# Substitutions in a nanobody against hydroxyacylglutathione hydrolase GloC

The nanobody covered a helical stretch near the C-terminus of GloC, a hydroxyacylglutathione hydrolase from Candidatus Acetothermia bacterium, along with a neighbouring glycine-rich loop. All structures and binding effects here were predicted, not measured.

Target sequence: MVFQVLETPGHTPGSVTFKSGGMLFTGDTLFAGSCGRTDFPGGDWRAMLASLKRLYELPGEFKVYPGHEWTTTLGDERRTNCFMRQALDEA

Starting nanobody: EVQLQASGGGLVQAGGSLRLSCAASRSISSMMMMGWYRQAPGKQRELVASILRNGKAYYPDSVKGRFAISRDNAENTVYLQMNSLKPEDTAVYYCNTIDGSMRRFWGQGTQVTVSS

Computed backbone of the complex, before any changes:
Amino acid sequence: MVFQVLETPGHTPGSVTFKSGGMLFTGDTLFAGSCGRTDFPGGDWRAMLASLKRLYELPGEFKVYPGHEWTTTLGDERRTNCFMRQALDEA
Amino acid sequence: EVQLQASGGGLVQAGGSLRLSCAASRSISSMMMMGWYRQAPGKQRELVASILRNGKAYYPDSVKGRFAISRDNAENTVYLQMNSLKPEDTAVYYCNTIDGSMRRFWGQGTQVTVSS
């Protein structure tokens, strides 16, 4: 199984998302109905929005495995995650 | 810590309307989002409306055009106007917020029952 590394900064400057087949491991970037905090040193809300837009724009459907909390799908988050929608509108 | 108090649920005929209110114990002007979720018996909790700090609102297709979320920052209250109600809208409705540290807070639910 091959893992691709996507740079998805926002929570930290070095935050990444791992992509493998139909799975995304989103760490502290994308959560079900939410996203990672950016108020610690090195966090950046505009970077988070850009990273969420990058995830939104990935072609196809993925199971999403956040760093904590429950799993979701990228399709569901595209439809209902207000921060992903904000990212599409503003990033 | 944010405490949320939801109210306004009840029994209504199909085609009717209800307005839910959610009062917050702290200023909502700095919250990243305010939202409403619902959970019907035997189903998972689902989002029915969210509103961002900038006033932009988002809805799933199942309620789009029928439900409207709004907020009053001066009263620390968020509302859900529910129109053209259907029996499938029957659920416990929960208000929810996400603060600037991305912490999520839930209110107690209010029952909405739509009879045919």

On the target, C82 and F83 formed a hydrophobic patch with W45, flanked by R85, Q86, D89 and E90 and by the loop from A32 to D39. Numbering is sequential along each chain and follows no antibody scheme. Each step modified the reference, meaning the best design so far.

## Step 1: L52→Y, N54→V

In CDR2, L52 lay against target C82, F83 and Q86, while N54 hydrogen-bonded to target E90. The predicted verdict on this pair was detrimental. Y52 kept those neighbours and added a hydrogen bond to Q86, but valine could not bond to E90. That loss, with two hydrogen bonds lost elsewhere, may have outweighed the gains.

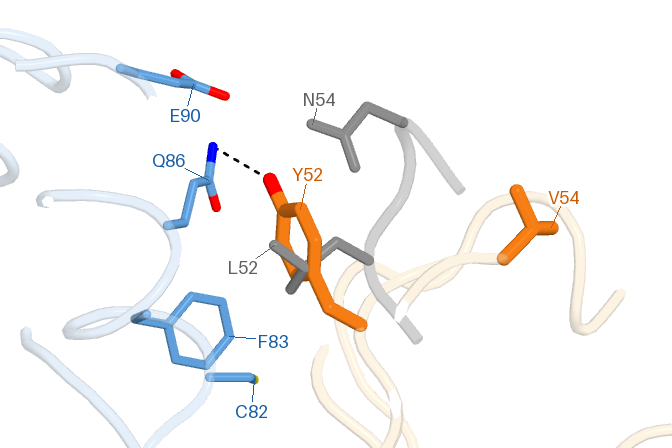
L52→Y and N54→V near target C82, F83, Q86 and E90, with old side chains gray, new ones orange and target residues blue. Each close-up shows one of several predicted models, with close polar atoms joined by dashes; the text follows the consensus of the predictions, so the two can differ.

## Step 2: M33→N, L52→F, R104→I

M33 in CDR1 and L52 both touched target C82 and F83, and R104 in CDR3 hydrogen-bonded to the backbone of target G33. These substitutions tightened the modelled grip, and all were carried forward.

N33 and F52 kept their predecessors' partners, while I104 settled against target G33 and S34. Binder M102 gained contact with target W45 and a backbone hydrogen bond to S34, and binder Q44 bonded to target R79. Better packing plausibly offset lost bonds to target D39 and D89, though no single substitution could be credited.

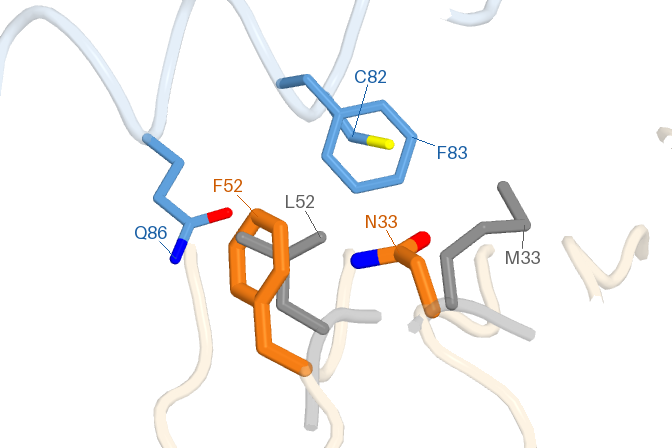
L52→F and M33→N near target C82, F83 and Q86.

## Step 3: N33→Y, I98→M, G100→F

Binder N33 touched target C82 and F83. In CDR3, I98 rested on F83 and G100 grazed target D39. For predicted binding, this was a large step backward from the reference. The variant could not be placed reliably; the added bulk may have crowded the patch.

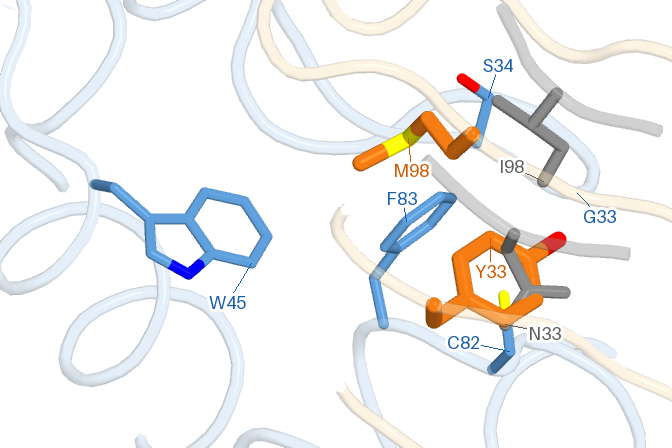
I98→M and N33→Y near target W45, C82 and F83.

## Step 4: N33→D, F52→R, Y58→T

Binder N33 and F52 covered target C82 and F83, while Y58 in CDR2 leaned on and hydrogen-bonded to target R85. The variant was computed to be strongly detrimental, with no dependable binding mode. Placing two charges against a hydrophobic patch was a likely cost, since charged groups resist losing their water.

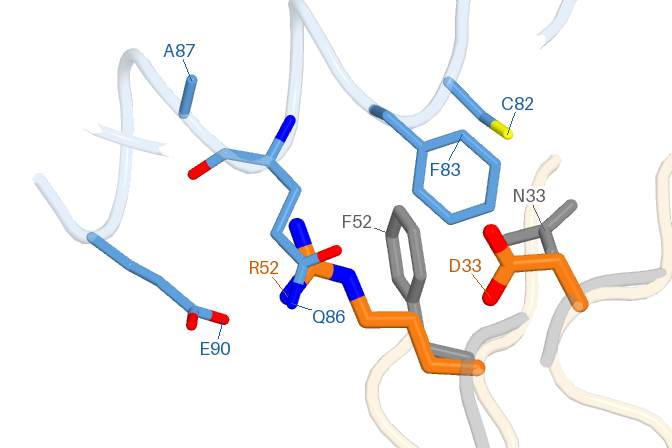
F52→R and N33→D, overlaid on the reference pose, near target C82, F83 and Q86.

## Step 5: A57→T

A57 in CDR2 had no lasting contact with the target. Threonine tightened the predicted grip and joined the reference. It made no stable contact either. Binder L47 regained contact with target T80 and binder S101 lost its bond to target R37, but the contacts did not clearly explain the gain.

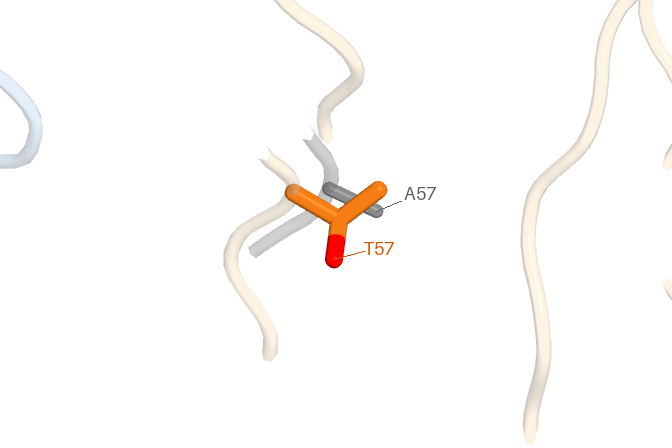
A57→T, with no target residue close enough to draw.

## Step 6: F52→Y, K56→H, I104→H

Binder F52 sat on target C82, F83 and Q86, K56 brushed target E90, and I104 lay against target G33 and S34. In expected binding, the variant fell far behind the reference. No trustworthy complex emerged, perhaps because two nonpolar packing residues became more polar at once.

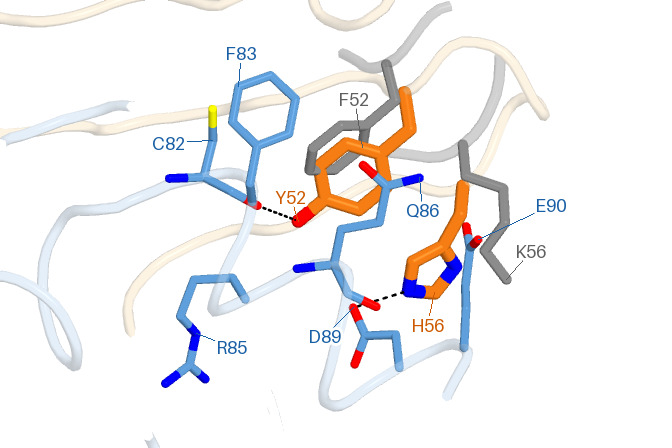
F52→Y and K56→H near target C82, F83, Q86 and E90.

## Step 7: N33→P, Y58→M

Binder N33 contacted target C82 and F83, and Y58 rested on target R85. The computed verdict was severely detrimental, and the binder's position became uncertain. Proline may have distorted CDR1, although its effect could not be separated from losing the tyrosine.

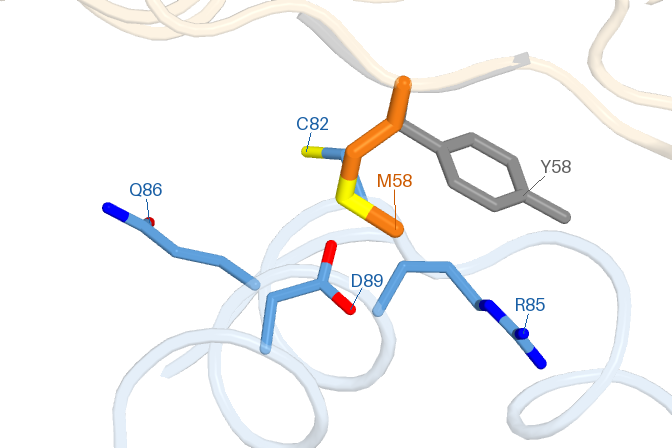
Y58→M, overlaid on the reference pose, near target C82, R85, Q86 and D89.

## Step 8: F52→L, G100→R

Binder F52 spanned target C82, F83 and Q86, whereas G100 only skimmed target R37 and D39. The pair greatly loosened the modelled grip. L52 reached only Q86, R100 gained no firm contact, and binder N54 lost its bond to target E90. Reduced coverage of the patch probably mattered, but leucine had reached it in the starting design, so arginine may have shared the blame.

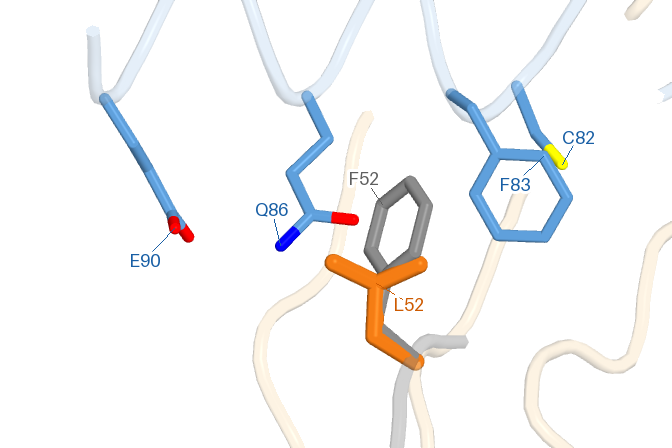
F52→L near target C82, F83, Q86 and E90.

## Step 9: N54→S

Binder N54 hydrogen-bonded to target E90. For predicted binding, serine was a step backward. S54 had no steady partner and no other contact changed, suggesting that it was too short to keep a bond that helped this reference.

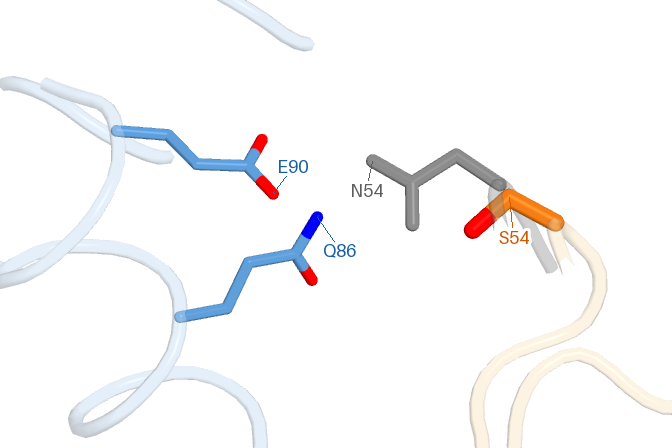
N54→S near target Q86 and E90.

## Step 10: M34→N, Y58→D

M34 in CDR1 made no persistent target contact, and binder Y58 lay against target R85. The predicted verdict was beneficial, and both substitutions were kept.

D58 formed a salt bridge with R85, and binder K56 formed others with target D89 and E90. Binder L47 shifted from target T80 to R85, while N54 let go of E90. Matching the helix's charges was a plausible reason for the gain, though N34 may have contributed indirectly.

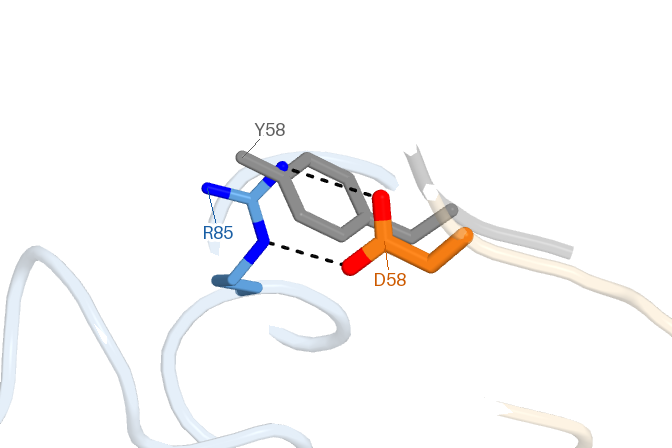
Y58→D beside target R85.

## Step 11: D58→Y, S101→R

Binder D58 paired with target R85, and S101 in CDR3 lightly touched target R37. The modelled grip stayed about the same, so the reference was retained.

Y58 leaned on and hydrogen-bonded to R85. Binder K56 lost its salt bridges, but N54 recovered its bond to target E90. R101 lay against R37 despite their like charges. These trades may have cancelled, suggesting that the helix accepted more than one polar arrangement.

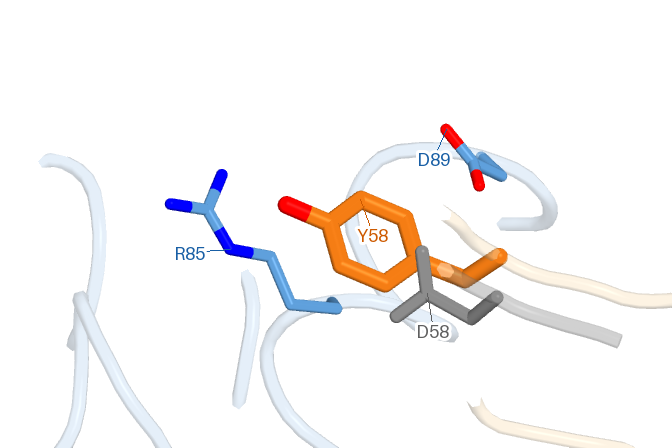
D58→Y near target R85 and D89.

## Step 12: N33→T, I98→L, M102→R

All three binder residues touched target F83, and M102 also contacted target S34, C35, R37 and W45. In predicted binding, this was a major retreat from the reference. No reliable arrangement was found. Arginine in a largely hydrophobic site beside R37 was a reasonable suspect, but was not tested alone.

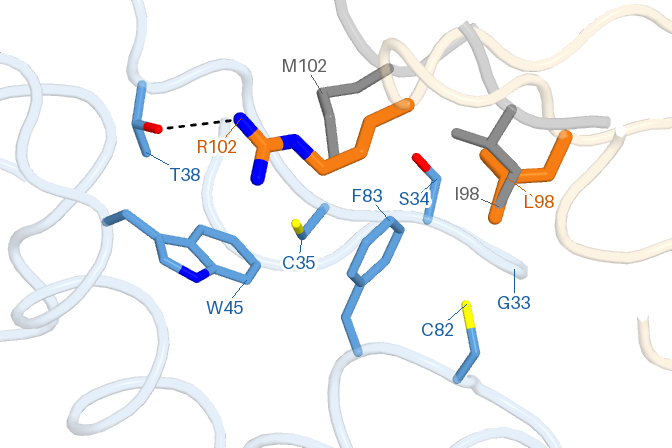
M102→R and I98→L near target C35, W45 and F83.

## Step 13: F52→Y, M102→I, I104→K

Binder F52 covered target C82, F83 and Q86, M102 reached from the target loop to W45 and F83, and I104 touched target G33 and S34. The computed effect was strongly detrimental.

Y52 hydrogen-bonded to the C82 backbone but lost F83. I102 lost W45 and the backbone bond to S34, and K104 scarcely reached the loop. New hydrogen bonds apparently could not repay the lost packing.

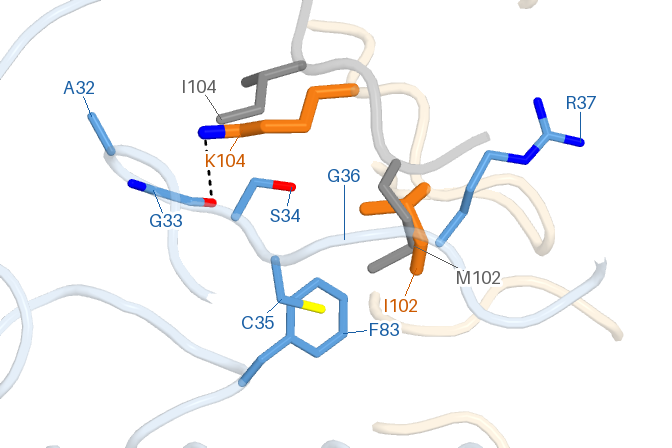
M102→I and I104→K near target G33, S34, C35, R37 and F83.

## Step 14: F52→V, I98→F

Binder F52 and I98 both pressed on target F83. These substitutions sharply loosened the predicted grip and left no credible pose. A ring at position 98 seemingly could not replace the one at 52, and may itself have been too large.

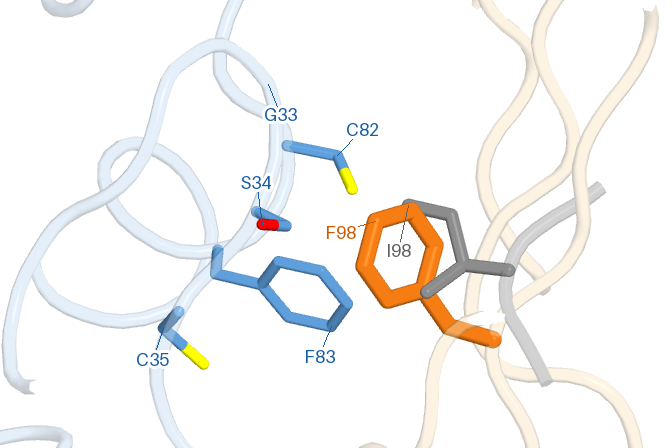
I98→F near target G33, S34, C35, C82 and F83.

## Step 15: S50→K, F52→Y

In CDR2, S50 just reached target C82, while F52 covered C82, F83 and Q86. Expected binding dropped far below that of the reference. The complex was too uncertain for contacts to be read, but a long, charged lysine may not have fitted beside C82.

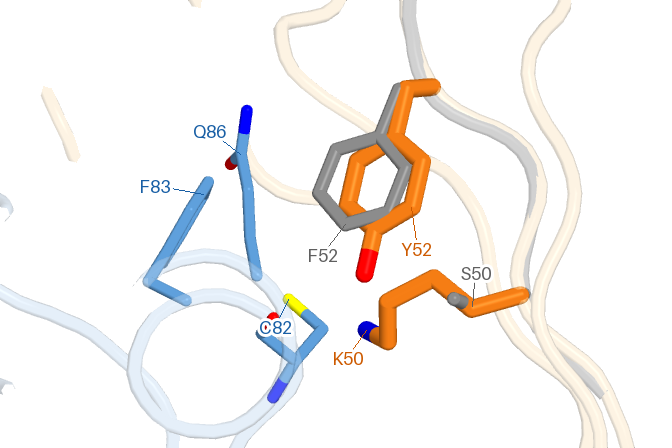
F52→Y and S50→K, overlaid on the reference pose, near target C82, F83 and Q86.

## Step 16: M102→P

Binder M102 nestled among target C35, R37, W45 and F83, with its backbone bonded to target S34. This lone substitution was predicted to be highly detrimental, and no convincing placement remained. Proline lacks methionine's reach, has no backbone NH and restricts loop shape, any of which could have disrupted the fit.

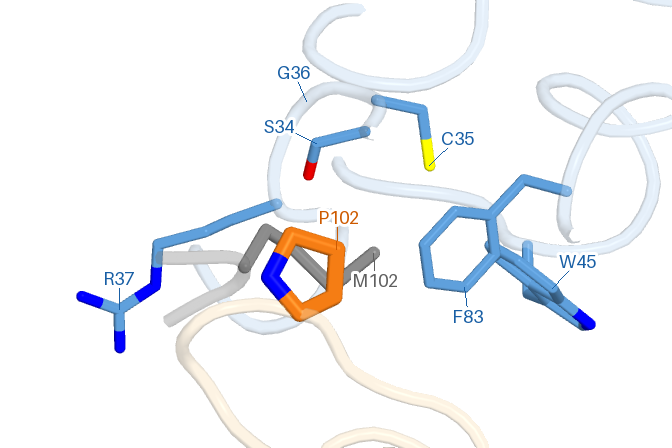
M102→P near target S34, C35, R37, W45 and F83.

## What this target wants from a binder

The best design came from step 10 and was predicted to bind far better than the start. It carried M33→N, M34→N, L52→F, A57→T, Y58→D and R104→I.

Final nanobody: EVQLQASGGGLVQAGGSLRLSCAASRSISSMMNNGWYRQAPGKQRELVASIFRNGKTDYPDSVKGRFAISRDNAENTVYLQMNSLKPEDTAVYYCNTIDGSMRIFWGQGTQVTVSS

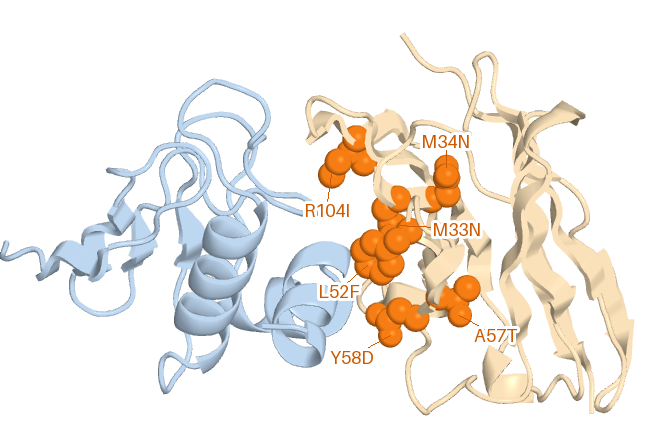
The final complex, with the target pale blue, the binder pale orange and the substituted side chains as orange spheres.

The predictions favored mostly nonpolar cover over target C82 and F83, supplied by binder F52, I98 and M32 alongside a compact N33. They favored a flexible hydrophobic methionine at 102, linking that patch to the target loop, with I104 against the loop itself.

Along the helix, they favored complementary polar partners: binder D58 or Y58 for target R85, K56 for target D89 and E90, or N54 for E90. Threonine at 57 helped without steady contact.

They disfavored proline at 102 and, while N54 held E90, serine at 54. Variants that put charge on the hydrophobic patch or replaced F52, I98 or I104 also fared badly, as did every variant with Y52, although those warnings all came from combined substitutions.